Nanobody mutations at the surface of an Mth938-like protein

A binder at this site has to cover nonpolar side chains while satisfying the charges and exposed backbone groups between them. The target, an Mth938-like domain-containing protein from Alphaproteobacteria, presents a surface of strands, helices and loops on which phenylalanine, leucine and methionine lie beside glutamates and arginines. All structures and binding effects described here were computed, not measured.

Target sequence: MRALAWRDAPAVDALTVAHLGDLFDLEIQPEFLLVGTGAGLRQPPRAFVRELEGRGIGVEAMDSRAAARAWGVLRAEDRWIVAALMPLV

Starting nanobody: EVQLVESGGGLVQPGGSLRLSCAASGFTIKYYIMSWVRQAPGKGLEWIGRIDRRGTTHYNPSLESLVTISRDNSKNTLYLQMNSLRAEDTATYYCARARVAAPPGTVDAAYWGQGTTVTVSS

Numbering is sequential along each chain, with no antibody scheme applied. In the starting model, binder Thr28, Tyr31 and Tyr32 in CDR1 gathered around target Glu53, and Arg53 in CDR2 hydrogen-bonded to the target backbone. In CDR3, Val100 and Ala101 together covered target Phe32, Glu60, Ala70 and Leu74. Each step mutated the best binder so far, called the baseline, and was compared with it.

In step 1, Y31K/R99Y scored far below the starting design. Binder Tyr31 had rested against target Glu53 and Gly56, while Arg99 in CDR3 had only grazed target Glu60. The variant could not be placed reliably on the target, and the effects of the mutations could not be separated.

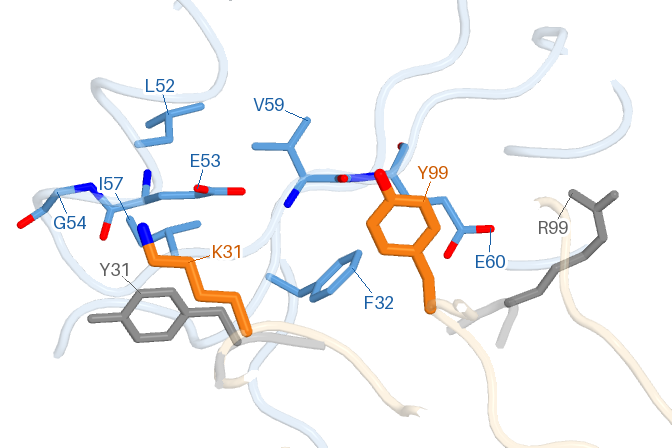
Y31K/R99Y overlaid on the earlier pose near target Glu53 and Glu60, with old side chains gray, new ones orange and target residues blue. Here and below, any dashes link polar atoms that lie close in one sampled model; the text counts only contacts that most of the models share.

Step 2, T106S, was predicted to stabilize the complex and became the baseline. Neither threonine nor serine at this CDR3 position kept contact with the target, but binder Arg99 gained a salt bridge to target Glu60. Removing a methyl group may have let the loop settle differently.

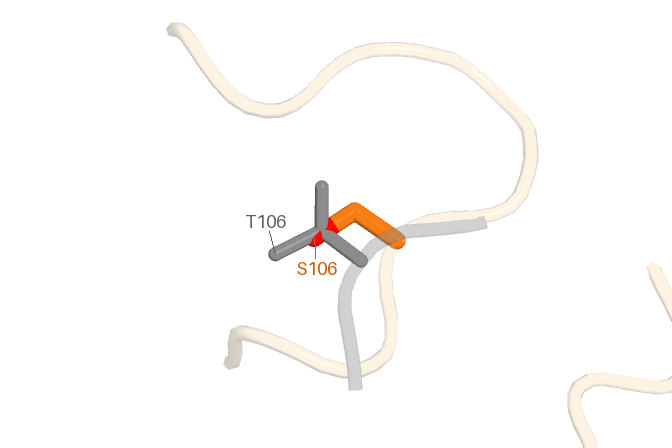
T106S, with no target residue close enough to draw.

With F27K/T28Y in step 3, predicted binding was much weaker. In CDR1, Phe27 had only brushed target Glu53, whereas Thr28 had hydrogen-bonded to it through both backbone and side chain. No dependable pose emerged. Tyrosine may be too long to replace the threonine hydroxyl, or lysine may have disturbed the loop.

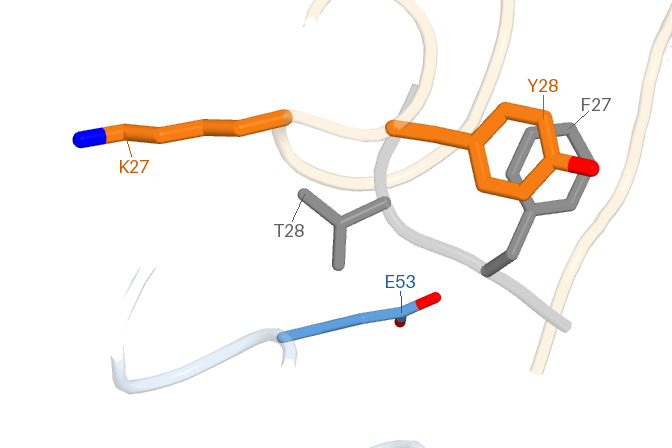
F27K/T28Y beside target Glu53.

Step 4 introduced F27W/Y32K, and the predicted effect was strongly negative. Binder Tyr32 had lain against target Phe32, Glu53 and Gly58, hydrogen-bonding to Glu53 and the Val59 backbone. The variant's binding mode was uncertain. Lysine could complement a glutamate but probably could not replace both ring and hydroxyl, although the tryptophan may also have contributed.

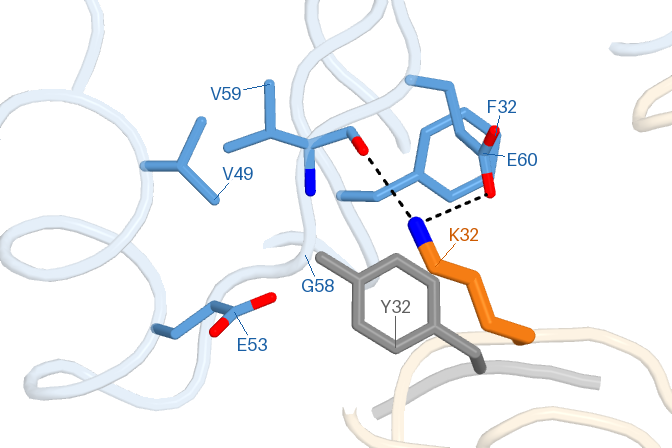
Y32K among target Phe32, Glu53, Gly58 and Val59.

A101I, in step 5, scored far below the baseline. The isoleucine kept alanine's contacts with target Ala70 and Leu74 and also reached Val73 on that helix. Elsewhere, binder Tyr32 traded target Phe32 for Glu60. Binder Arg53 left target Glu31 for a salt bridge with Glu60, coming near the like charge of target Arg79. The branched side chain apparently fitted at the expense of the wider interface.

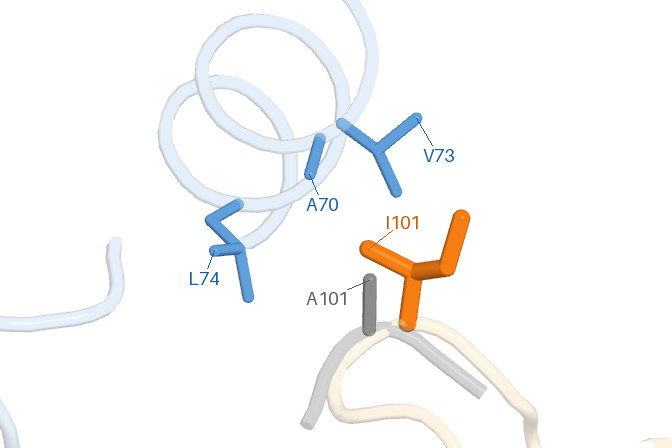
A101I beside target Ala70, Val73 and Leu74.

In step 6, Y32W/V100Q was predicted to destabilize the complex greatly. Binder Val100 had covered target Phe32 and Glu60, with its backbone bonded to Glu60 and Arg79. The mutations made that position polar and removed the hydroxyl of binder Tyr32. Without a trustworthy pose, neither could be singled out.

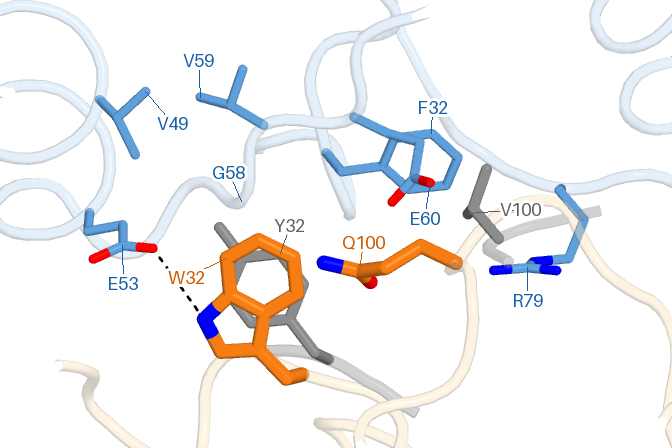
Y32W/V100Q near target Phe32, Glu53, Glu60 and Arg79.

Step 7, R53Y/R99N, gave much weaker predicted binding. Binder Arg53 had hydrogen-bonded to the backbone of target Glu31 and Gly56, and binder Arg99 had paired with target Glu60. The variant had no well-defined placement, plausibly because it lost long, positive side chains facing acidic residues.

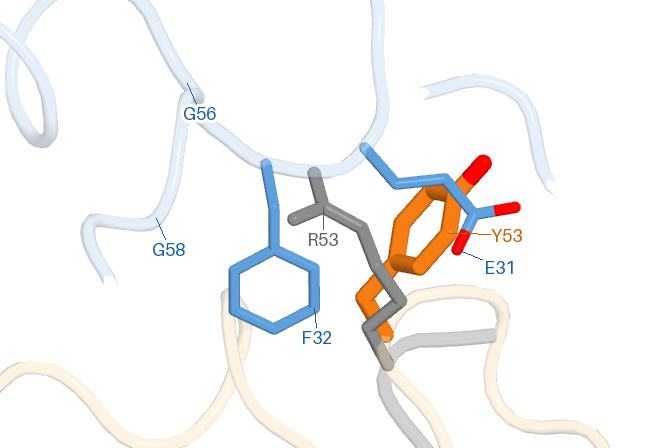
R53Y near target Glu31, Phe32 and Gly56.

The predicted effect of G26V/V100Q in step 8 was negative. In CDR1, the backbone hydrogen bond from Gly26 to target Arg46 gave way to packing by valine. Binder Gln100 preserved the contacts of Val100, but binder Tyr32 lost touch with target Phe32. Glutamine was thus compatible with the pose, hinting that Y32W mattered in the larger loss at step 6.

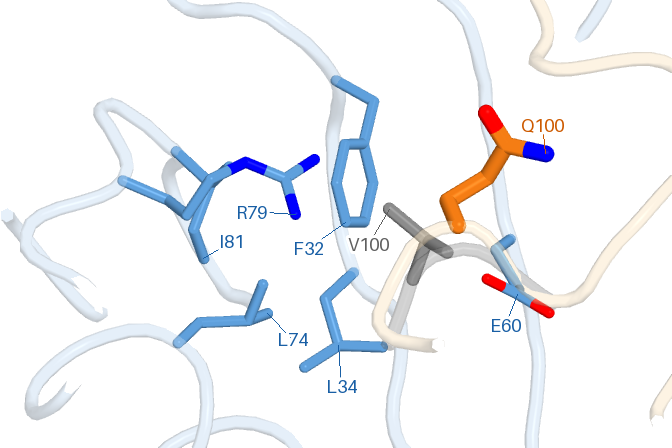
V100Q among target Phe32, Glu60, Leu74 and Arg79.

Step 9 combined F27K/Y31K and scored far below the baseline. Lysines replaced the CDR1 rings next to target Glu53, and no reliable complex was obtained. Added positive charge seemed a poor substitute for aromatic bulk, even beside a glutamate.

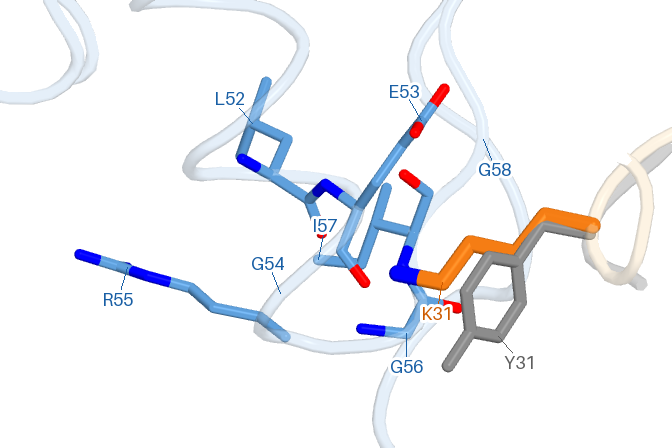
Y31K overlaid on the earlier pose near target Glu53 and Gly56.

With H58N/A101Y in step 10, predicted binding was stronger, and both mutations entered the baseline. Position 58 in CDR2 had no persistent target contact before or after. Binder Tyr101 retained target Ala70 and Leu74 and extended to Met62. A flat ring suits such a nonpolar patch and is a plausible source of the gain, although H58N was not tested separately.

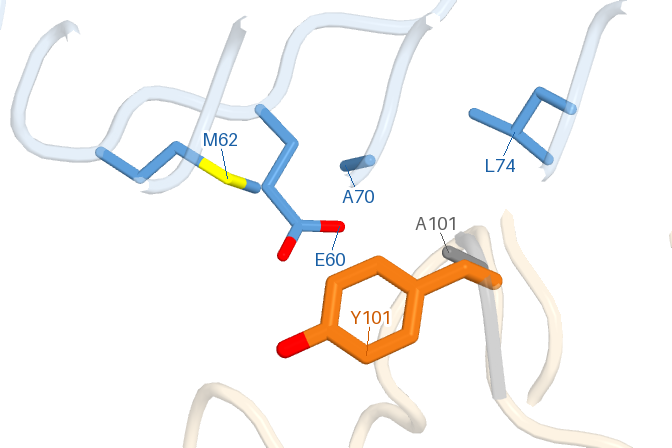
A101Y beside target Met62, Ala70 and Leu74.

Step 11, Y31N/Y101L, had a strongly negative predicted effect. It removed the binder rings that had covered target Glu53 and Gly56 on one side and Met62, Ala70 and Leu74 on the other. The resulting pose was too uncertain to assign new contacts.

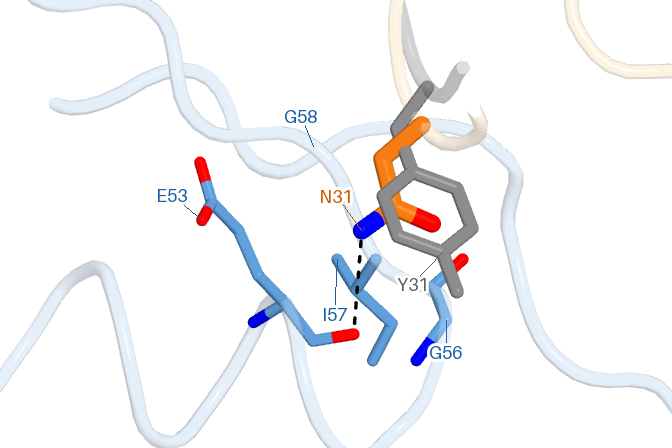
Y31N near target Glu53 and Gly56.

G26P/Y32L, in step 12, was predicted to destabilize the complex severely. Proline restricts the backbone where binder Gly26 had bonded to target Arg46, and leucine cannot reproduce tyrosine's hydrogen bonds to target Glu53 and Val59. Either could explain why no convincing pose was found.

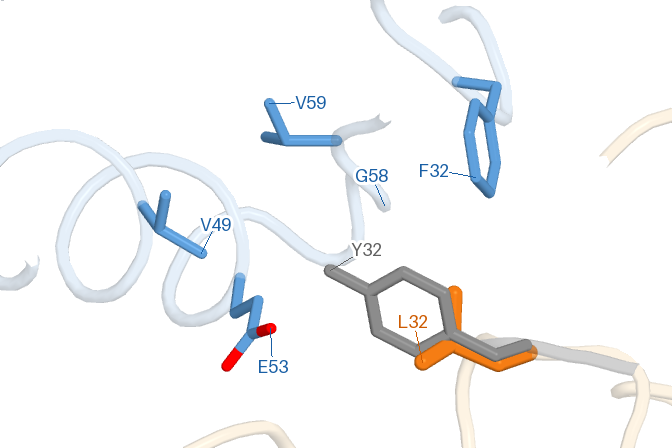
Y32L overlaid on the earlier pose near target Phe32, Glu53 and Val59.

In step 13, A98V scored below the baseline. Both alanine and valine at this CDR3 position made only marginal contact with target Glu60, and binder Arg53 gained packing against target Phe32. These contacts did not explain the decline.

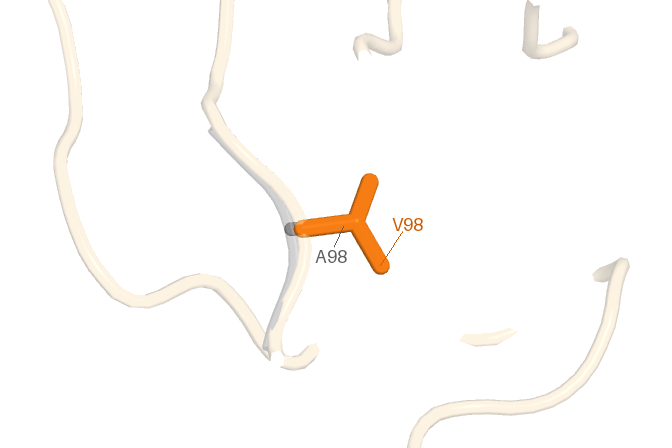
A98V, with no target residue within drawing range.

Y31R/R99K made predicted binding much weaker in step 14. Binder Arg31 kept the packing against target Glu53 and Gly56 and added a hydrogen bond to the Glu53 backbone. However, binder Lys99 did not maintain the salt bridge to target Glu60, and binder Gly26 lost its bond to target Arg46. Arginine's reach may matter at position 99, though the paired mutation left this unresolved.

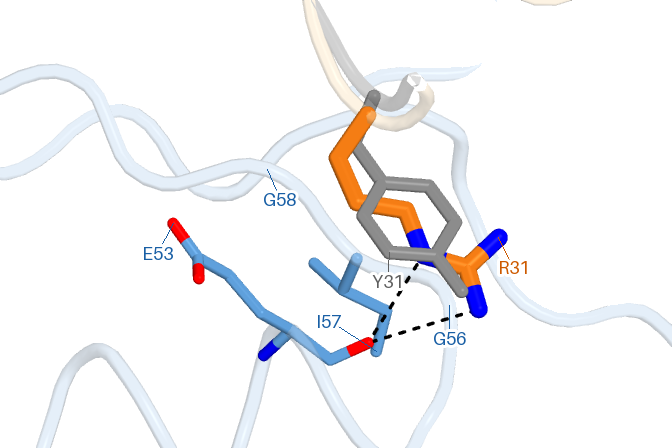
Y31R beside target Glu53 and Gly56.

Step 15 introduced Y101L alone, which scored far below the baseline. Leucine kept target Ala70 and Leu74 but exchanged Met62 for Val73, and the pose shifted. Binder Arg53 gave up its bond to target Glu31 and moved to Phe32 and Glu60, near the like-charged Arg79. Binder Gly26 and Tyr32 lost target Arg46 and Phe32, respectively. The resemblance to step 5 suggested that shape mattered more than size here, since the larger tyrosine was accommodated.

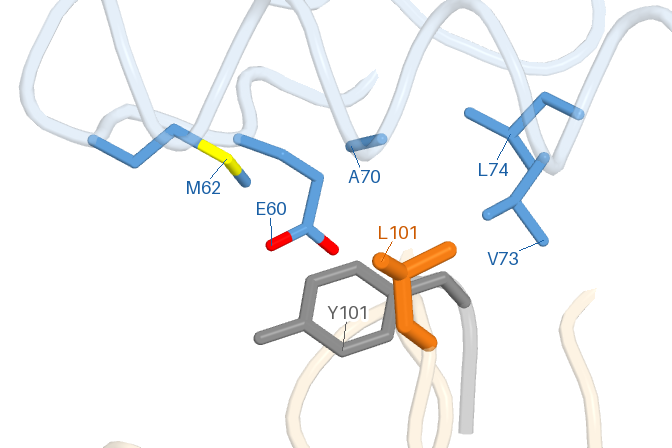
Y101L near target Met62, Ala70, Val73 and Leu74.

In step 16, I33T/V107T had a positive predicted effect and was retained. Neither position 33 in CDR1 nor position 107 in CDR3 touched the target consistently, before or after. The contacts therefore gave no reason for the benefit of these more polar side chains.

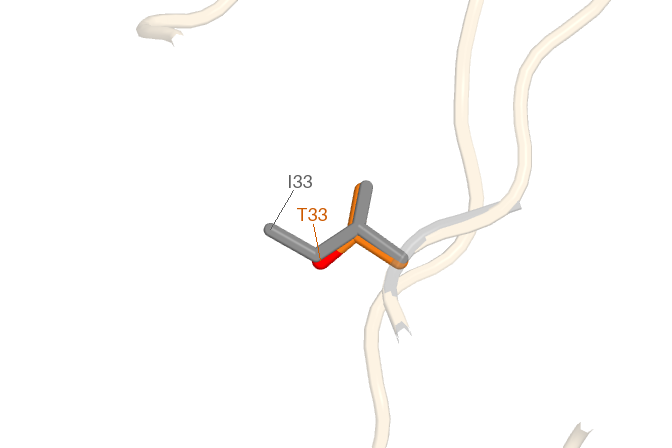
I33T, with no target residue near enough to show.

The best design carried I33T/H58N/A101Y/T106S/V107T and scored far above the start. Its interface was predicted with confidence and also included hydrogen bonds from binder Arg97 to the target Val59 backbone and from binder Tyr111 to target Gln43.

Final nanobody: EVQLVESGGGLVQPGGSLRLSCAASGFTIKYYTMSWVRQAPGKGLEWIGRIDRRGTTNYNPSLESLVTISRDNSKNTLYLQMNSLRAEDTATYYCARARVYAPPGSTDAAYWGQGTTVTVSS

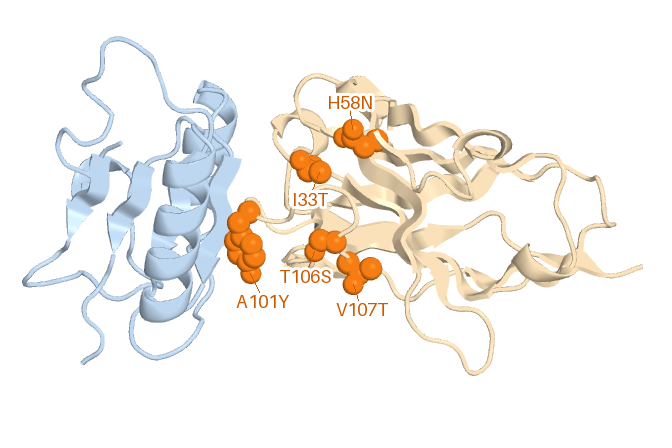
The whole final complex, with the target pale blue, the binder pale orange and side chains that differ from the start as orange spheres.

Overall, the predictions favored a binder that surrounds target Glu53 with a small hydroxyl side chain at position 28 and tyrosines at 31 and 32. They also favored binder Arg53 against the target's loop backbone, Arg99 paired with target Glu60, and the compact, nonpolar Val100 over target Phe32. These preferences, like those for keeping binder Gly26 and Phe27, rested on paired mutations. Position 101 was better defined, with a tyrosine reaching target Met62 preferred, and isoleucine and leucine each strongly disfavored. The predictions also argued against valine at 98 and against replacing CDR1 rings with lysine, while small polar residues at binder positions 33, 58, 106 and 107 accompanied gains without steady contacts of their own.